# Substitutions in a minibinder against TsaE

The target was TsaE, a tRNA threonylcarbamoyladenosine biosynthesis protein from Pseudomonadota: MNIKSENEMMATARDLGKVVRDQVYENYVIFLEGDLGAGKTTFVKGFMKGMEFKEVVNSPTFSLIERIDLEKHYVFHIDLYRINNKSELFELDLHEEAYLDKPSIHLIEWPQKGEDVILSPDLKINFKRVKNPNHREIFFEDFSNKLGNNLFSI

The starting design was a 94-residue minibinder: GRVTIDQEDADGTRRRTTYKPDSAEEVAEVIAELAEHREERGITRDVMFALMDAAGLTEDEEAAIGRDVLGLTDAEVRRLRRAGRAYLRRVRAQ

Here is the predicted structure of the unmutated complex.
Amino acid sequence: MNIKSENEMMATARDLGKVVRDQVYENYVIFLEGDLGAGKTTFVKGFMKGMEFKEVVNSPTFSLIERIDLEKHYVFHIDLYRINNKSELFELDLHEEAYLDKPSIHLIEWPQKGEDVILSPDLKINFKRVKNPNHREIFFEDFSNKLGNNLFSI
Amino acid sequence: GRVTIDQEDADGTRRRTTYKPDSAEEVAEVIAELAEHREERGITRDVMFALMDAAGLTEDEEAAIGRDVLGLTDAEVRRLRRAGRAYLRRVRAQ
Repeated sequence: MNIKSENEMMATARDLGKVVRDQVYENYVIFLEGDLGAGKTTFVKGFMKGMEFKEVVNSPTFSLIERIDLEKHYVFHIDLYRINNKSELFELDLHEEAYLDKPSIHLIEWPQKGEDVILSPDLKINFKRVKNPNHREIFFEDFSNKLGNNLFSI
Repeated sequence: GRVTIDQEDADGTRRRTTYKPDSAEEVAEVIAELAEHREERGITRDVMFALMDAAGLTEDEEAAIGRDVLGLTDAEVRRLRRAGRAYLRRVRAQ
């Protein structure tokens, strides 16, 4: 999928967020894979708008885990970029969803940093920069098929 | 160090954020970001000082951030450092 602007990235992410908000009533894990500046945080912002979150999504500069309590879901935004070793991961409560009273949606940036510790993905989104600096390519890999045909309507 | 803050946004949405700043400079960047969005997020200056204390900053480092990033007087810094420690005591007692 070719993305031609930040606004188009936001709109695509918002559409996915709406699908997840309306169709997912169980825990769901999304991996966001790609280099710095590939559009992952912009995607998170759009996704959160699709989930009906209207406030400021944090810059990920030094935010490691953010849990947002929405009406029907908890949303965890996790950025593992700054994790240097697996003992740091083990000291984090990356499985808090086991204690919560609503389904949890996990958005995990840099998931390869946590491969032996973090939740398995339902969906991977791969972000690539291309020759045009204003464009991006994104590619979905659906592992759990929990969204079914709704993913293809994005 | 790792620092966790519980807060309620202006619209009543609750969130919990864990930060991992590794230097006083990184703490200063977190504080600047929080200050930029302070009213929207409903975060108070005593919570910002609680974050600096929990991150292990020295008195001089906290004062420098209070002065240079938040534009506070020395008297305000002293008051807010005290309030930040009180906040941490309340949170840890829960």

The site centred on a target strand running from Leu64 to Asp69, which paired with the binder's second strand through backbone hydrogen bonds. The preceding target loop presented Phe62 to the binder's first helix. Nearby on the target lay nonpolar Phe53 and Leu92, positive Arg82, and several glutamates.

All structures and binding effects described here came from computation, and none was measured in an experiment. Every substitution was made in the binder, and each variant was built on and compared with the best design so far.

## Variant 1: arginine 2 to phenylalanine, threonine 13 to valine

Arg2, in the first strand, lay against target Glu91 and Leu92. Thr13, in the second, rested on target Phe53.

Predicted affinity increased, and both substitutions were carried forward. Phe2 kept the old contacts and added target Leu64, Ile83 and Glu88, while Val13 stayed on Phe53. Both probably offered better nonpolar surfaces to greasy neighbours, though their contributions could not be separated.

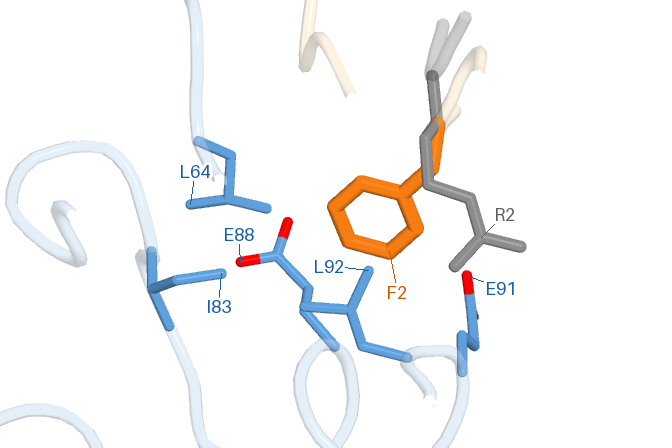
Arginine 2 to phenylalanine beside target Leu64, Ile83, Glu88, Glu91 and Leu92, with the old side chain gray, the new one orange and target residues blue. The close-ups each come from a single predicted structure, whose polar contacts are dashed; the text counts only contacts that most of the models share.

## Variant 2: aspartate 9 to tryptophan, arginine 16 to tyrosine

Asp9, in the first strand, sat near the like-charged target Glu55. Arg16, in the second, paired with target Arg67 and formed a salt bridge to Glu96.

Predicted binding was much weaker, so neither was kept. Trp9 reached target Phe53, and Tyr16 preserved the strand pairing but lacked the salt bridge. That loss, or the bulk of either ring, may have outweighed the removal of like-charge pairs.

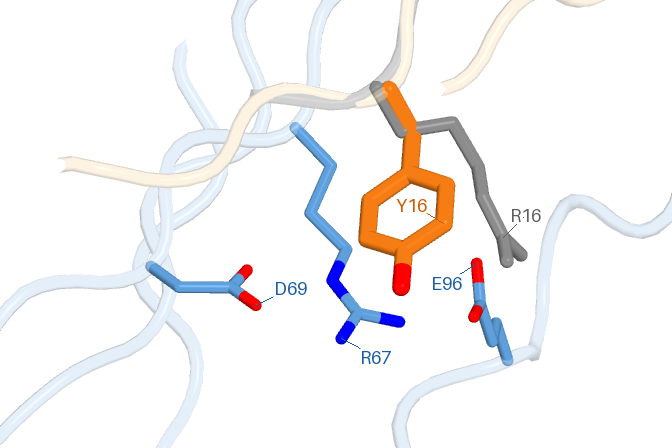
Arginine 16 to tyrosine, with target Arg67, Asp69 and Glu96.

## Variant 3: tyrosine 19 to phenylalanine; glutamates 29, 40 and 62 to glutamine

Tyr19, in the second strand, touched target Pro60 and Ser63. In the first helix, Glu29 met target Phe62 and Glu40 grazed Glu55 and Val56. Binder Glu62, in the third helix, had no lasting contact.

This was a better predicted binder and became the best design so far. Phe19 kept the same partners, Gln29 added target Thr61, and Gln40 settled against Val57. Shedding negative charge plausibly suited this acidic site, and losing a hydroxyl may have eased burial of the ring.

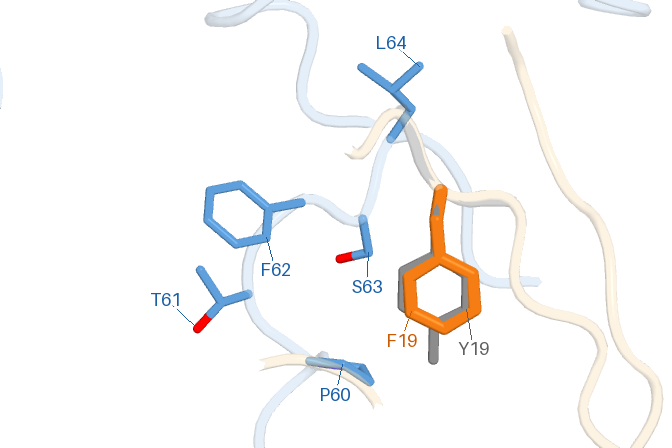
Tyrosine 19 to phenylalanine beside target residues Pro60 through Leu64.

## Variant 4: glutamate 26 to lysine, valine 30 to isoleucine

Both first-helix residues leaned on target Phe62, and Glu26 also formed a salt bridge with Arg82.

Predicted affinity decreased sharply, and the pair was dropped. Ile30 still touched Phe62, but Lys26 left it and placed a positive charge near Arg82. Binder Lys20 also lost its backbone bond to Phe62. Turning attraction into repulsion was the likelier cause.

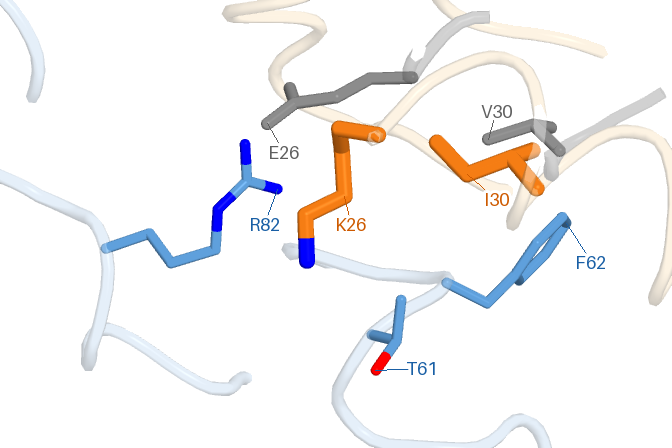
Glutamate 26 to lysine and valine 30 to isoleucine, with target Thr61, Phe62 and Arg82.

## Variant 5: valine 13 to isoleucine, threonine 18 to phenylalanine

Val13 touched target Phe53, while Thr18 made second-strand backbone bonds to target Leu64 and Ile65.

The combination was predicted to be harmful and was set aside. Ile13 added target Leu70 and Phe18 lay against Ile65, but binder Arg16, Lys20 and Gln40 each lost a contact. The larger side chains may have disturbed the fit along the strand.

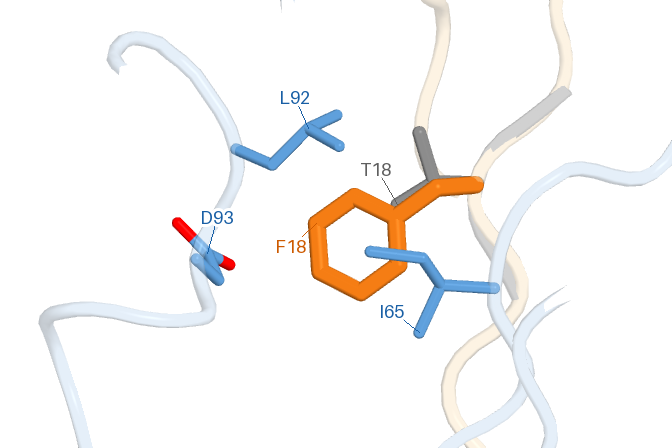
Threonine 18 to phenylalanine near target Ile65, Leu92 and Asp93.

## Variant 6: glutamate 33 to leucine, arginine 41 to alanine

From the first helix, Glu33 hydrogen-bonded to target Thr61, including its backbone. Arg41 touched target Pro60 and formed a salt bridge with Glu66.

The result was a far poorer predicted binder and was discarded. Neither new residue held a contact, and binder Thr17 lost its hydrogen bond to Glu66. The helix had apparently lost polar anchors that nonpolar side chains could not replace.

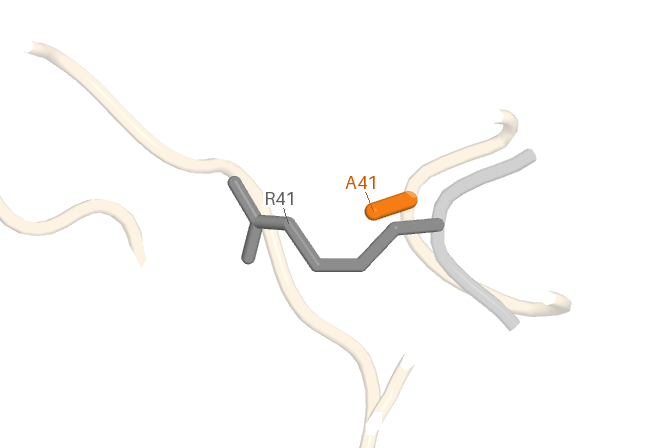
Arginine 41 to alanine, with the old binder laid onto the new pose and no target residue close enough to draw.

## Variant 7: arginine 14 to tryptophan, arginine 15 to tyrosine

In the second strand, Arg14 held target Asp69 by both backbone bonding and a salt bridge. Arg15 lay against target Phe53 and Glu66.

Predicted binding weakened greatly, and both arginines stayed. Trp14 kept only the backbone bond, while Tyr15 added target Ile68. Extra packing probably could not repay the removal of positive charge beside acidic residues.

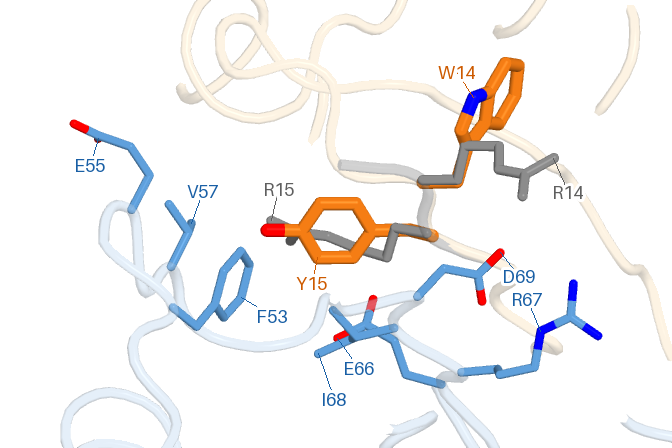
Arginine 14 to tryptophan and arginine 15 to tyrosine, with target Phe53, Glu55, Val57 and Glu66 through Asp69.

## Variant 8: valine 13 to histidine, lysine 20 to isoleucine, leucine 34 to tyrosine, arginine 41 to aspartate

Val13 touched target Phe53, and Leu34, in the first helix, brushed Pro60. Lys20, in the second strand, bonded to target Phe62 and Arg82 and formed a salt bridge with Glu88. Arg41 formed another with Glu66.

Predicted affinity fell steeply, and nothing was retained. The binder could not be placed reliably, so its new contacts were unknown. Removing both salt-bridging residues and putting an acid near Glu66 were plausible causes.

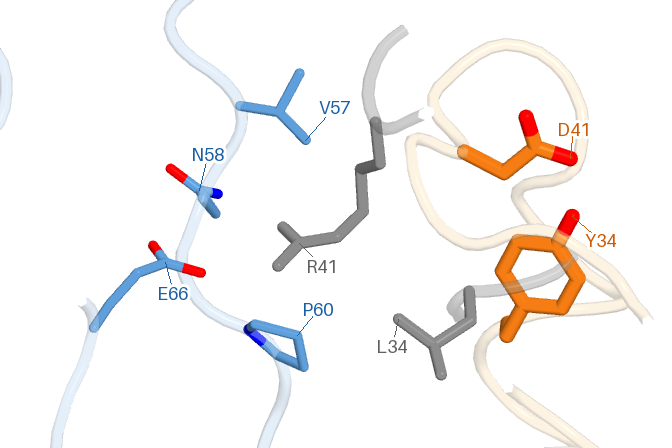
Arginine 41 to aspartate and leucine 34 to tyrosine, laid onto the earlier design's pose beside target Val57, Asn58, Pro60 and Glu66.

## Variant 9: proline 21 to leucine, glutamine 94 to arginine

Pro21, at the end of the second strand, only skimmed target Phe62. Gln94, at the binder's terminus, had no persistent contact.

Predicted binding was stronger, making this the best design so far. Leu21 packed against Phe62, while Arg94 stayed clear of the target. Better cover for the aromatic ring was the simplest explanation, although the added charge could have contributed.

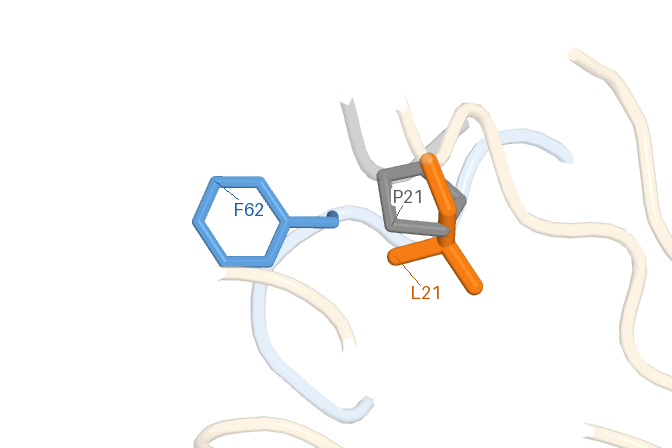
Proline 21 to leucine beside target Phe62.

## Variant 10: aspartate 11 to serine, threonine 18 to isoleucine

Asp11 sat in a loop without a stable target partner. Thr18 paired with the backbone of target Leu64 and Ile65.

The pair was predicted to be harmless but brought no gain and was not adopted. Ile18 kept the pairing and touched target Ile65 and Leu92, while Ser11 remained free. Binder Arg16 lost its salt bridge to Glu96, and binder Asp22 regained one to Arg82, so gains and losses may have cancelled.

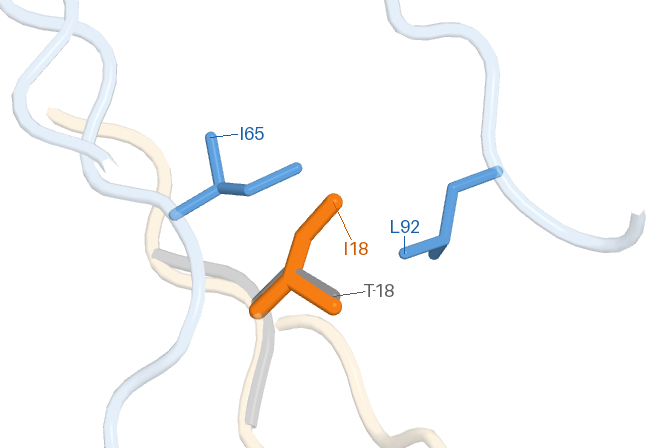
Threonine 18 to isoleucine, with target Ile65 and Leu92.

## Variant 11: threonine 17 to methionine, glutamate 33 to threonine

Thr17, in the second strand, hydrogen-bonded to target Glu66. Glu33 did the same with target Thr61.

A large decrease in predicted affinity ruled this variant out. Met17 merely touched Glu66, Thr33 met Phe62 instead of Thr61, and binder Lys20 lost its backbone bond to Phe62. Methionine has no hydroxyl to donate, and threonine was probably too short to replace glutamate.

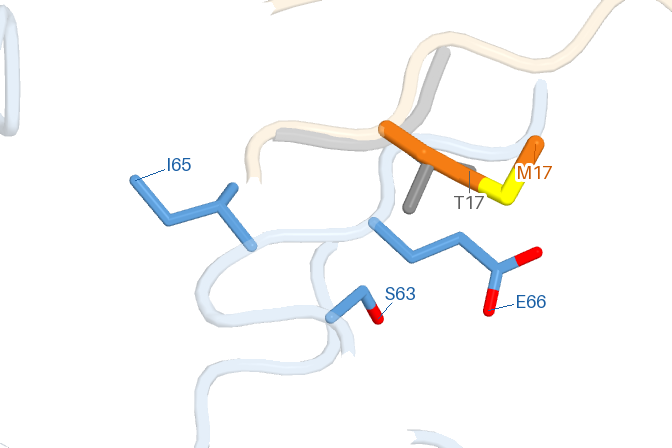
Threonine 17 to methionine near target Ser63, Ile65 and Glu66.

## Variant 12: phenylalanine 2 to tryptophan, arginine 14 to glutamine, phenylalanine 19 to leucine, leucine 21 to histidine

Phe2 sat among target Leu64, Glu88, Glu91 and Leu92, and Arg14 held Asp69. Phe19 covered target Pro60, Phe62 and Ser63, with Leu21 also on Phe62.

These substitutions were predicted to be very harmful and were abandoned. No trustworthy arrangement of the complex emerged. Disturbing both hydrophobic patches and a salt bridge together may have been too much, but no single cause could be identified.

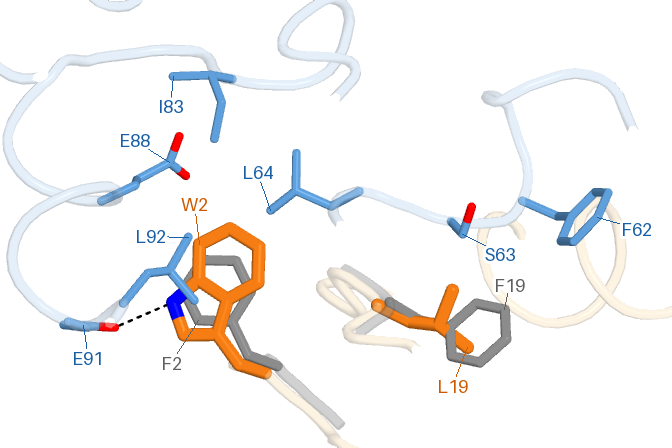
Phenylalanine 2 to tryptophan and phenylalanine 19 to leucine, with target Phe62, Ser63, Leu64, Ile83, Glu88, Glu91 and Leu92.

## Variant 13: threonine 18 to isoleucine, valine 30 to asparagine

Thr18 paired with the target strand, and Val30 rested on target Phe62.

This proved a much poorer predicted binder and was not kept. Ile18 touched target Ile65. Asn30 stayed on Phe62 and hydrogen-bonded to Thr61, but binder Glu26 lost its contact with Phe62. Since Ile18 had been tolerated in variant 10, suspicion fell on the polar amide beside the ring.

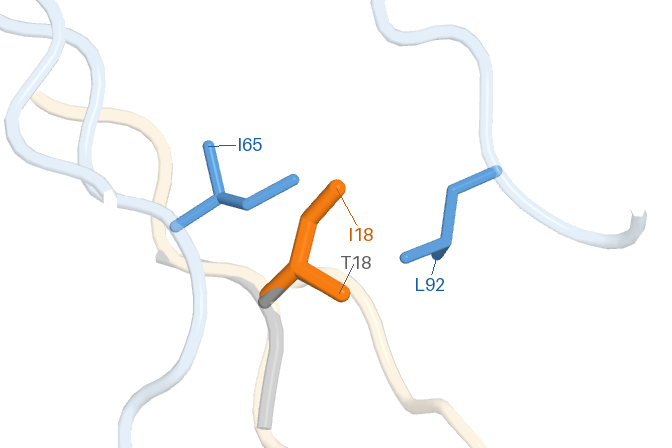
Threonine 18 to isoleucine beside target Ile65 and Leu92.

## Variant 14: phenylalanine 19 to tryptophan, glutamate 26 to tryptophan

Phe19 touched target Pro60, Phe62 and Ser63. Glu26 touched Phe62 and formed its salt bridge with Arg82.

Predicted affinity decreased, leaving the best design so far unchanged. Both tryptophans kept the packing partners, but the salt bridge vanished, and binder Lys20 and Leu21 lost contacts with Phe62. Crowding around that ring may have compounded the loss of charge.

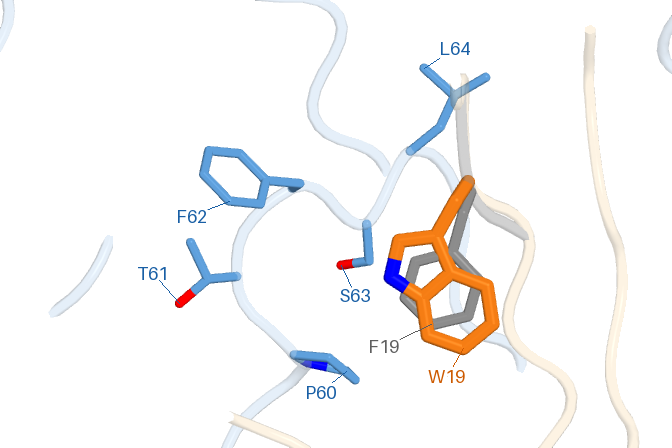
Phenylalanine 19 to tryptophan beside target residues Pro60 through Leu64.

## Variant 15: phenylalanine 2 to leucine, aspartate 9 to glutamate, valine 13 to phenylalanine, glutamate 26 to asparagine

Phe2 occupied the patch around target Leu64 and Leu92. Val13 touched target Phe53, which Asp9 barely reached, and Glu26 paired with Arg82.

Predicted binding was far weaker, and all four were rejected. Leu2 lost target Leu64 and Glu88, Glu9 approached the like-charged Glu55, and Phe13 exchanged Phe53 for Leu70. Asn26 could form no salt bridge. Several of these changes probably added up.

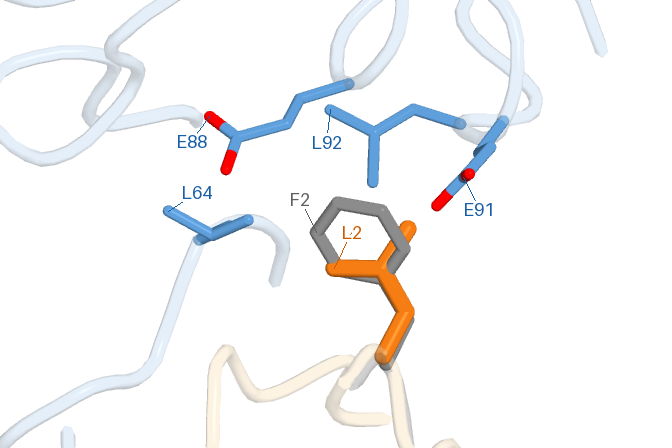
Phenylalanine 2 to leucine, with target Leu64, Glu88, Glu91 and Leu92.

## Variant 16: phenylalanine 2 to leucine, alanine 10 to glutamate, glutamine 40 to aspartate, alanine 55 to methionine

Phe2 lay in its usual patch, and Gln40 touched target Glu55 and Val57. Binder Ala10, in a loop, and Ala55, in the second helix, had no regular partners.

The set was predicted to be harmful and went no further. Leu2 again fell short of target Leu64 and Glu88, and Asp40 put negative charge beside Glu55. Glu10 and Met55 held no contacts, so reduced packing and repulsion seemed the likeliest causes.

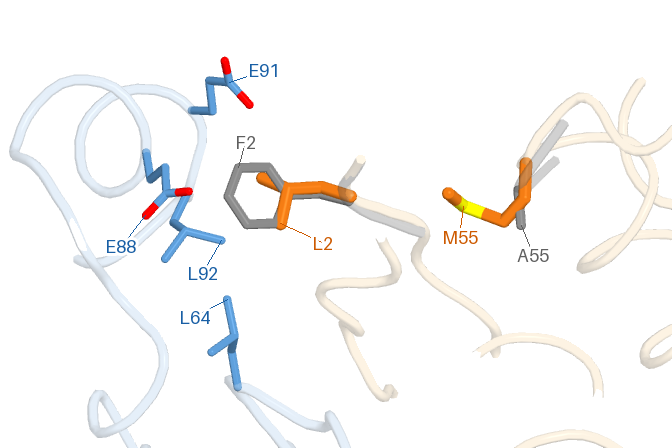
Phenylalanine 2 to leucine and alanine 55 to methionine, with target Leu64, Glu88, Glu91 and Leu92.

## Variant 17: aspartate 6 to glutamate, valine 30 to asparagine

Asp6, in the first strand, had no consistent target contact. Val30 lay against target Phe62.

Predicted affinity dropped greatly, and neither was carried forward. Asn30 still touched Phe62, but binder Arg15 and Thr17 lost packing against Glu66. Because Glu6 was a conservative substitution that engaged nothing, this second loss with Asn30 suggested that position 30 needed a nonpolar side chain.

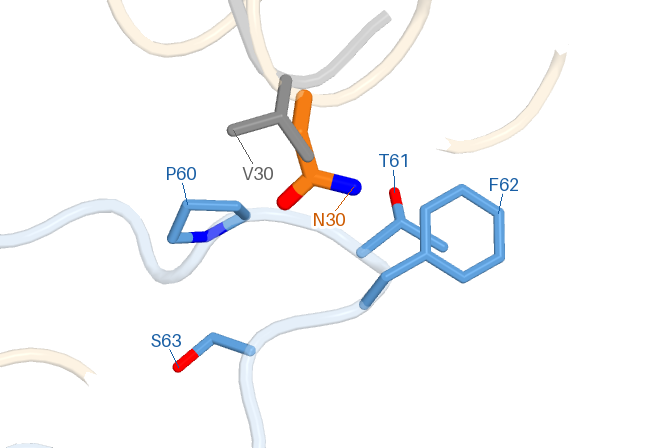
Valine 30 to asparagine beside target residues Pro60 through Ser63.

## The final design

The overall best was variant 9: GFVTIDQEDADGVRRRTTFKLDSAEEVAQVIAELAEHREQRGITRDVMFALMDAAGLTEDEQAAIGRDVLGLTDAEVRRLRRAGRAYLRRVRAR

It combined the substitutions from variants 1, 3 and 9. Its predicted binding was far stronger than that of the starting design, and its interface was modelled with confidence.

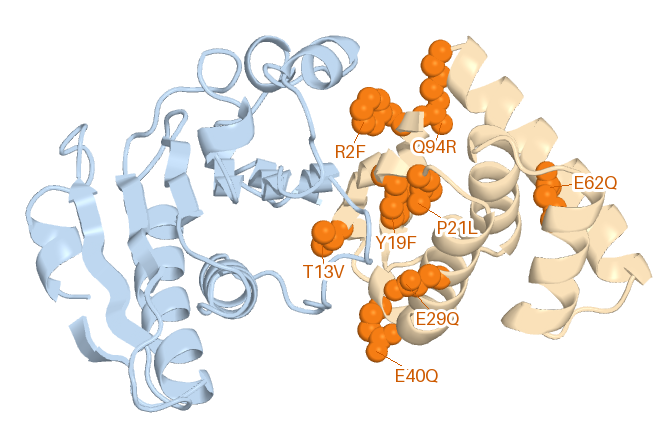
The final complex, with the target pale blue, the binder pale orange and side chains that differ from the start as orange spheres.

## What this target wants from a binder

The predictions favored a binder strand, spanning positions 14 to 20, paired with the target's backbone and flanked by closely fitted nonpolar side chains. These were Phe2 against target Leu64 and Leu92, Val13 against Phe53, and Phe19, Leu21 and Val30 around Phe62. Position 18 tolerated threonine or isoleucine.

They also favored matched polar partners: binder Arg14 with target Asp69, Lys20 with Glu88, Glu26 with Arg82, Glu33 with Thr61, and Thr17 and Arg41 with Glu66. The best design kept arginines at 15 and 16 and had neutral glutamines at 29 and 40.

The predictions argued against trading these polar residues for hydrophobic bulk, placing like charges together, shrinking Phe2, or putting asparagine at position 30. Because substitutions always came in groups, each preference remained an inference.